# Binder notebook: a minibinder against a bifunctional nuclease family protein

The target is a bifunctional nuclease family protein from Actinomycetota, and the binder is a 64-residue minibinder.

Target sequence: MKPVDLVGLHVEAMSGSPVVIVREHDAPHRVVPIFVGGAEAASIAVALSGQRPPRPLTHDLMVALVAGLGAQLDRVEVTALRDGAFLAELAVSGPDGPRRLDARPSDGIALAVRVGAPLYVSEDVLDEAGTVLAEQPAEEDIDQVVADFRTHLDRLDPDALAAAIGDPPEGPGPDPSGPDEEPPERRD

Starting binder: RRRLTEEERREIRRILFQLKAGILHLSLLMGQFPPGSPAYRKLFDVRREGYRVFMRFRDILRSQ

Every structure and every binding outcome below is computed by a model; none has been measured.

## Step 1: R2→H and R48→I

The parent is the starting binder. R2 lies in the loop before helix 1, where its backbone hydrogen-bonds to the backbone of the target's I165 and its side chain rests on the same residue. R48, in helix 2, makes only slight contact with the target's M14. The mutations put histidine at 2 and isoleucine at 48.

The pair is expected to leave affinity about where it was, so the parent stays. H2 keeps just a light touch on I165, without the backbone hydrogen bond, and R1 next door loses its salt bridge with the target's D167. I48 grazes M14 much as R48 did. Losses at this end of the binder seem to cost little, perhaps because it is a flexible edge.

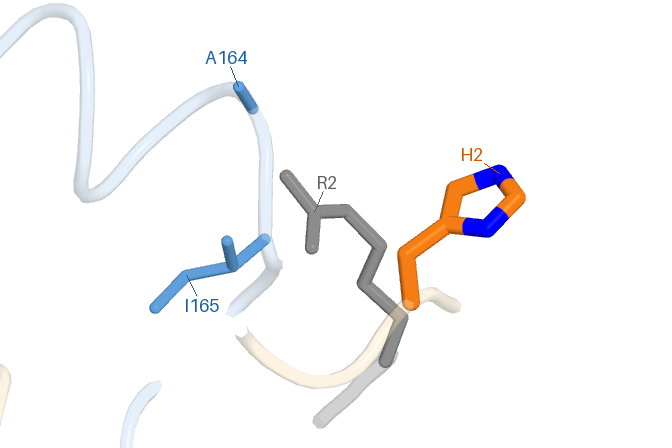
R2→H in close-up, with the old side chain in gray, the new one in orange and the target's A164 and I165 in blue. Each close-up shows one of several predicted models, with close polar atoms joined by dashes; only those that persist from model to model count as bonds in the text.

## Step 2: A21→K and V46→A

A21 sits in helix 1, its short side chain just reaching the target's P33 and F35. V46, in helix 2, lies against the target's V146, F149 and R150. One mutation lengthens a side chain and adds a positive charge; the other trims a side chain back.

The model expects this pair to enhance affinity, and it becomes the new parent. K21 now lies along P33 and A129 and hydrogen-bonds through its side chain to the backbone of E128. A46 keeps V146 but gives up F149 and R150. The new polar and nonpolar contacts of K21 are a plausible source of the gain, though the two mutations arrive together and the credit can't be divided here.

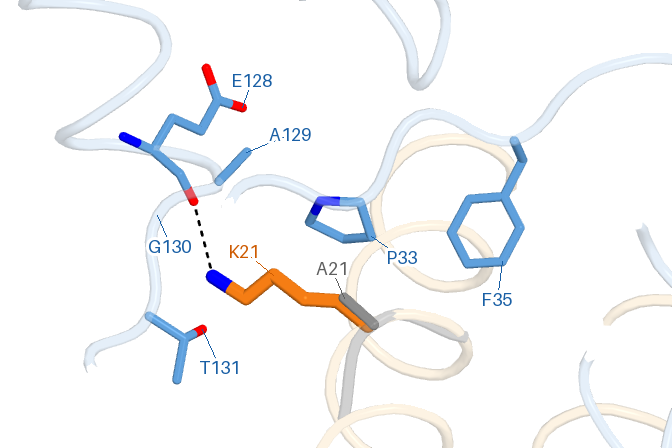
A21→K in close-up, with the target's P33, F35, E128, A129, G130 and T131.

## Step 3: L19→H and I60→F

L19, in helix 1, rests on the target's L156. I60, near the end of helix 2, fits against P158, L161 and A162. The mutations bring in a polar ring at 19 and a larger, aromatic one at 60.

Together they are expected to reduce affinity, and the parent is kept. H19 brushes F149, H152, L153 and L156 without settling on any of them. F60 moves to A162 and I165, leaving P158 and L161, while R1 and R2 lose their contacts with G166, D167 and the backbone of I165. A likely reading is that the bulkier ring disturbs the nearby loop, but histidine's polarity at a greasy spot could matter as well.

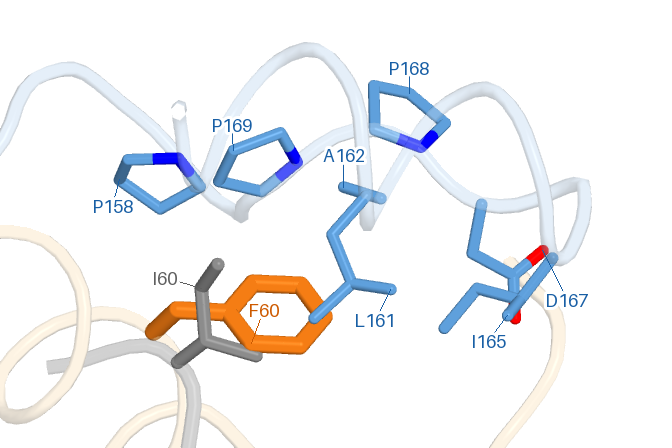
I60→F in close-up, with the target's P158, L161, A162, I165, D167, P168 and P169.

## Step 4: R10→Y and R14→G

Both residues lie in helix 1 and reach the target's D83, R10 by contact and R14 by contact plus a salt bridge. The mutations replace one arginine with tyrosine and the other with glycine.

This double mutation is expected to reduce affinity severely, so the parent stands. Y10 still touches D83, but G14 has no side chain to reach the target with. R13 picks up a salt bridge with D83, yet F17 loses its contact with G84. Glycine also tends to loosen helices, which may add to the lost charge pairing; the pair doesn't show which mutation weighs more.

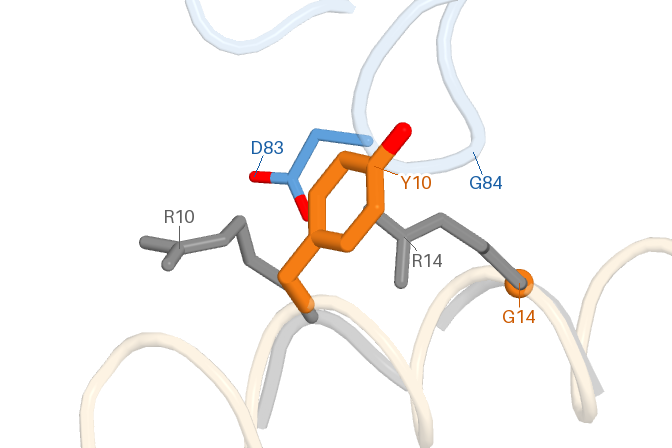
R10→Y and R14→G in close-up, with the target's D83 and G84.

## Step 5: L28→E and I60→S

L28, in helix 1, lies on the target's I21 and L133. I60 is in its original place against P158, L161 and A162. Glutamate goes in at 28 and serine at 60.

A large loss of affinity is expected, and the parent remains. E28 merely skims I21 and L133, and S60 holds on to L161 alone. Nearby, L29 leaves L133 and Q32 loses its hydrogen bonds to the backbone of A134 and Q136. New hydrogen bonds from K21 to the backbone of A129 and from S63 to D167 evidently don't make up for this. Both mutations swap a greasy side chain for a polar one against nonpolar neighbors, a probable cause, with the shares unknown.

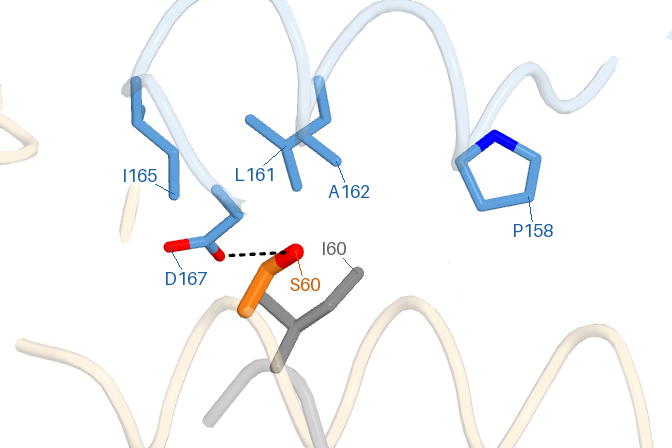
I60→S in close-up, with the target's P158, L161, A162, I165 and D167.

## Step 6: K21→V and A46→V

K21 rests on the target's P33 and A129 and hydrogen-bonds to the backbone of E128. A46 touches V146. Both positions become valine, which at 46 restores the starting residue.

The prediction is a steep drop in affinity, and the parent is unchanged. V21 keeps P33 but has no hydrogen bond to offer, while V46 recovers its contacts with F149 and R150. R14, L29 and Q32 each lose a contact elsewhere. Since the binder now differs from the starting one at position 21 alone, the recovered contacts at 46 clearly don't compensate for losing the lysine. That supports the value of a long, polar-tipped side chain at 21.

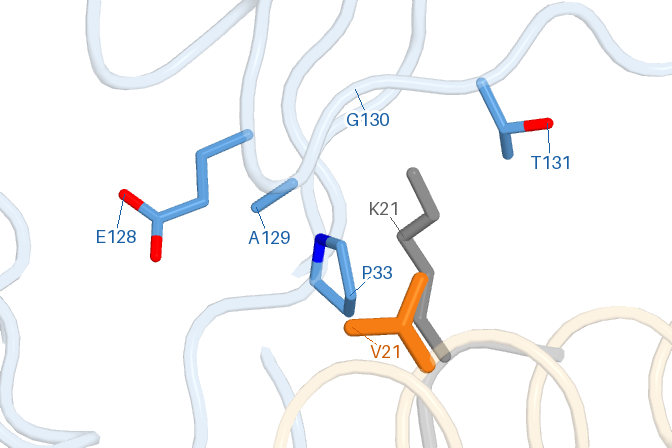
K21→V in close-up, with the target's P33, E128, A129, G130 and T131.

## Step 7: R1→V and A46→Q

R1, at the very start of the binder, touches the target's G166 and D167. A46 again lies on V146. The mutations place valine at 1 and glutamine at 46.

Little change in affinity is expected, and the parent carries on. V1 stays on G166 but no longer reaches D167, and Q46 spreads over V146, F149 and R150. Either both changes are nearly neutral or they offset each other; the contacts don't settle which.

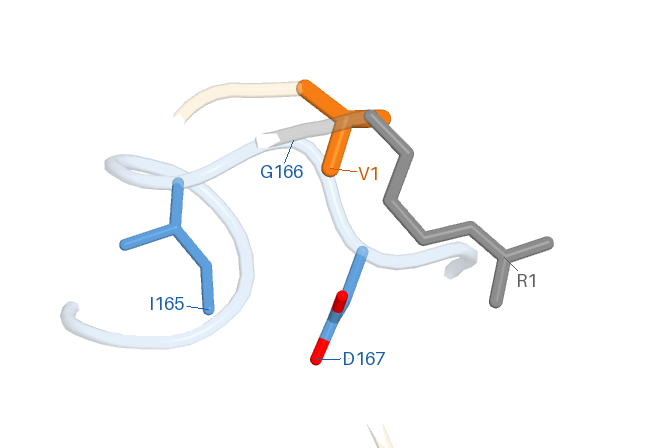
R1→V in close-up, with the target's I165, G166 and D167.

## Step 8: F17→R and R52→M

F17, in helix 1, is surrounded by the target's F35, L81, G84, F86 and A129. R52, in helix 2, has no lasting contact with the target. Arginine replaces the ring at 17, and methionine goes in at 52.

Affinity is expected to fall heavily, and the parent is retained. The binder shifts on the target, R17 finds no stable partner, and M52 makes no contact either. R10 and R14 also come away from D83, while K20 gains E12. A charged side chain is poorly suited to a nonpolar pocket, which probably explains why the binder moves.

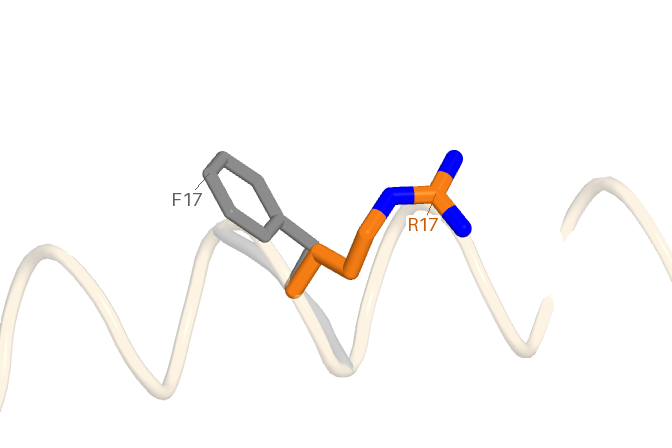
F17→R in close-up, with the old binder laid onto the new pose and no target residue close enough to be drawn.

## Step 9: F17→Y and K42→S

F17 occupies the same pocket as before. K42, in helix 2, forms a salt bridge with the target's D143. Tyrosine keeps the ring at 17 and adds a hydroxyl, while serine removes the charge at 42.

This pair is expected to enhance affinity, and it becomes the parent. Y17 remains against F35, L81, F86 and A129, drops G84, and hydrogen-bonds to the backbone of P33. S42 makes faint contact with V146, with the salt bridge gone. L24 gains E12 and F35, though H25 and L28 lose contacts. The added hydrogen bond at 17 is a reasonable explanation, but a part played by S42 can't be excluded.

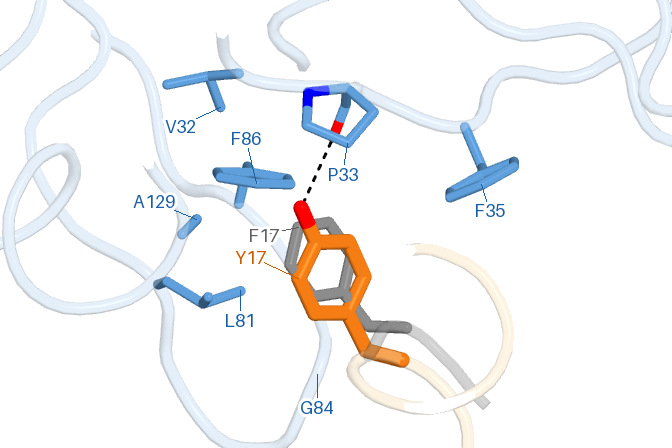
F17→Y in close-up, with the target's V32, P33, F35, L81, G84, F86 and A129.

## Step 10: I12→M and Y17→S

I12, in helix 1, sits on the target's L161. Y17 has its ring among F35, L81, F86 and A129 and its hydrogen bond to the backbone of P33. Methionine goes in at 12 and serine at 17.

The model expects a marked loss of affinity, and the parent stays. M12 keeps L161, whereas S17 holds nothing on the target. The binder shifts, R10 and R14 lose their contacts with D83 listed for the parent, R14's being its salt bridge, and K20 leaves F35. Serine is too small to replace the ring, which likely accounts for much of the loss, given that M12 keeps its contact.

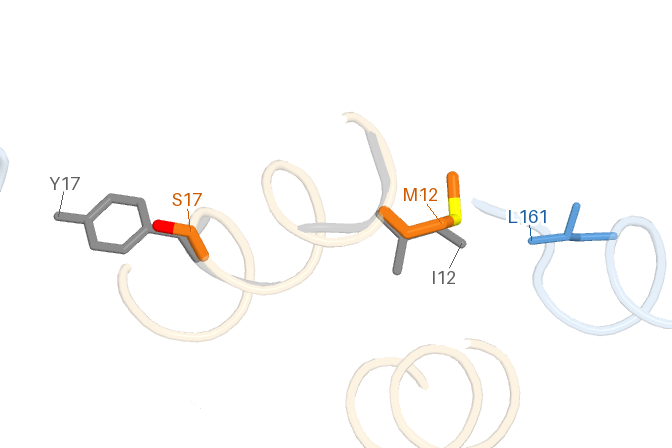
Y17→S and I12→M in close-up, with the old binder laid onto the new pose and the target's L161.

## Step 11: L26→F and F33→L

L26, in helix 1, touches the target's F149. F33, in the loop between the helices, lies on P137 and I142. The mutations exchange the two kinds of side chain, adding a ring at 26 and removing one at 33.

No real change in affinity is expected, so the parent is kept. F26 reaches V145 and V146 as well as F149, while L33 keeps I142 and loses P137. L19 gains F149, but L29 gives up I142 and V145, and H25 gives up L133. Greasy contacts are traded for others of the same kind, which fits the even result.

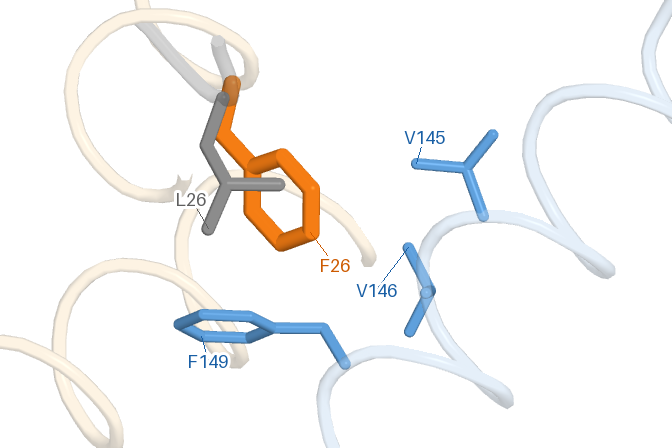
L26→F in close-up, with the target's V145, V146 and F149.

## Step 12: Y17→V and Y51→V

Y17 is in its pocket, bonded to the backbone of P33. Y51, in helix 2, rests on the target's M14 and S15. Both tyrosines become valine.

A large reduction in affinity is expected, and the parent holds. The binder shifts again: V17 has no lasting contact, and V51 just brushes M14. K20 and F54 move onto M14, but R10 and R14 lose their hold on D83 and K21 leaves P33. Valine is nonpolar, yet it lacks the ring's size and the hydroxyl, so greasiness alone seems insufficient at 17. The change at 51 may add to the damage.

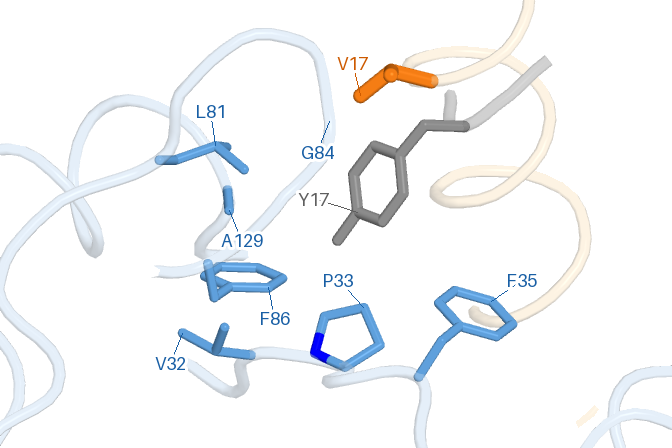
Y17→V in close-up, with the target's V32, P33, F35, L81, G84, F86 and A129.

## Step 13: Q18→K and M55→R

Q18, in helix 1, lightly touches the target's E128 and H152. M55, in helix 2, has no stable contact with the target. Each mutation introduces a positive charge.

Affinity is expected to stay about level, and the parent is unchanged. K18 grazes H152 and forms no salt bridge with E128, while R55 remains without a partner. Neither charge finds a use at the interface, in keeping with the flat outcome.

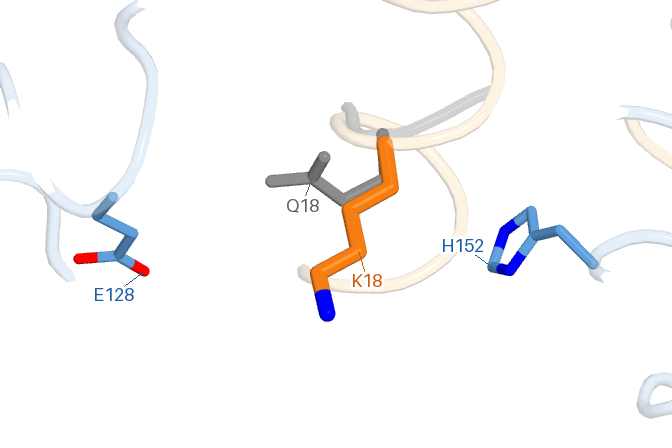
Q18→K in close-up, with the target's E128 and H152.

## Step 14: H25→I and L26→M

H25, in helix 1, rests on the target's L133, and its neighbor L26 on F149. Isoleucine replaces the histidine, and methionine the leucine.

The pair is expected to enhance affinity, and it becomes the parent. M26 keeps F149, while I25 has only light contact with T131 and L133. Some contacts even disappear: K21 with A129, L29 with V145, and F57 with L161. The contacts therefore don't explain the gain, and it can't be assigned to either mutation.

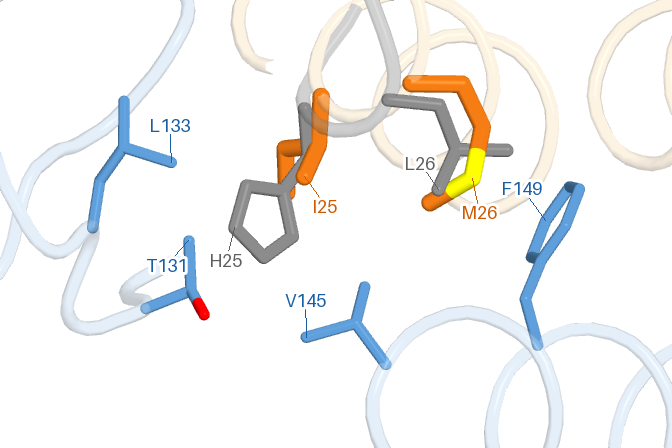
H25→I and L26→M in close-up, with the target's T131, L133, V145 and F149.

## Step 15: R13→P and E49→Y

R13, in helix 1, touches the target's D83. E49, in helix 2, forms a salt bridge with R150. Proline goes in at 13 and tyrosine at 49.

Affinity is expected to hold roughly steady, and the parent stays in place. P13 has slight contact with D83 and G84. Y49 lies on R150 and L153 and hydrogen-bonds to D154, so new contacts replace the lost salt bridge. R2 loses its backbone hydrogen bond with I165, though R1, R2 and L4 find other contacts nearby. The exchange at 49 may offset any harm from proline, which often disturbs helices.

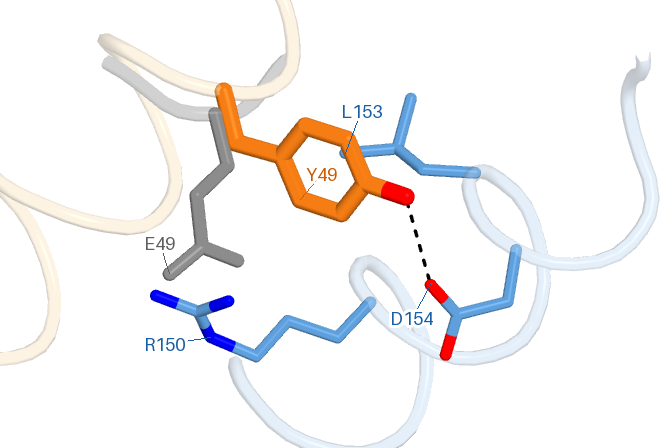
E49→Y in close-up, with the target's R150, L153 and D154.

## Step 16: R14→M and L16→R

R14 contacts the target's D83 and forms a salt bridge with it. L16, also in helix 1, has no lasting contact. Methionine removes the charge at 14, and arginine introduces one at 16.

The expected affinity is much the same, and the parent is not replaced. M14 turns to L81, and R16 forms a salt bridge with E182. R1 loses its salt bridge with D167, and S27 its hydrogen bond to E12. One salt bridge gained for one lost in helix 1 may explain the balance.

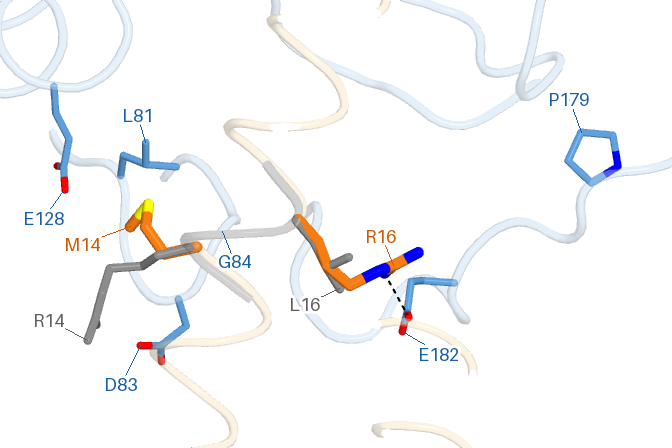
R14→M and L16→R in close-up, with the target's L81, D83, G84, E128, P179 and E182.

## The best design

The best design is the parent set in step 14. It carries A21→K, V46→A, F17→Y, K42→S, H25→I and L26→M, and is expected to bind far more strongly than the starting binder.

Best binder: RRRLTEEERREIRRILYQLKKGILIMSLLMGQFPPGSPAYRSLFDARREGYRVFMRFRDILRSQ

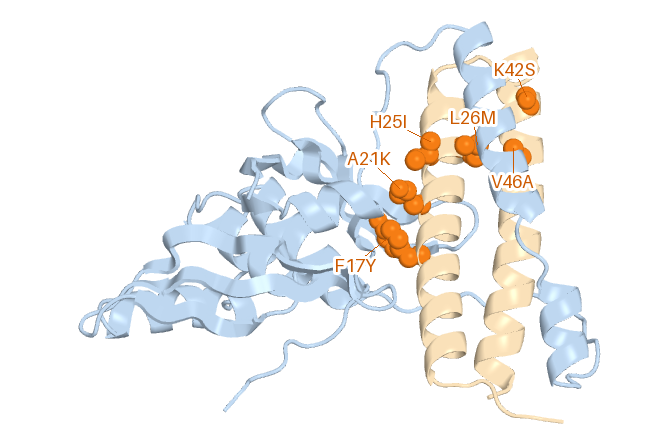
The whole complex, with the target in pale blue, the binder in pale orange and the side chains that differ from the start as orange spheres.

## What this target wants from a binder

The predictions favor an aromatic side chain at binder position 17, in the pocket formed by the target's F35, L81, F86 and A129. Tyrosine, which also bonds to the backbone of P33, appears in an improved pair. Arginine, serine and valine each come with a shifted binder and a large predicted loss, although always beside a second mutation.

At 21, they favor lysine, which lies on P33 and hydrogen-bonds to the target's backbone; valine does badly there. Position 46 looks tolerant: alanine serves, and the wider reach of glutamine brings no visible benefit.

Greasy side chains suit the stretch facing I21, L133, L156, P158 and L161. Leucine at 19 and 28 and isoleucine at 60 are the safer choices, since the pairs that change them all lose, though the blame within each pair is unsettled. Position 26 accepts leucine, phenylalanine or methionine against F149.

Near D83, arginines at 10, 13 and 14 supply matching charge. Glycine at 14 is best avoided, while methionine there is tolerated alongside a new salt bridge from position 16. The binder's first residues appear forgiving, and the salt bridge from 42 to D143 seems dispensable. Above all, the predictions favor filling the pocket at 17 and keeping polar groups off the greasy surface unless they have a partner there.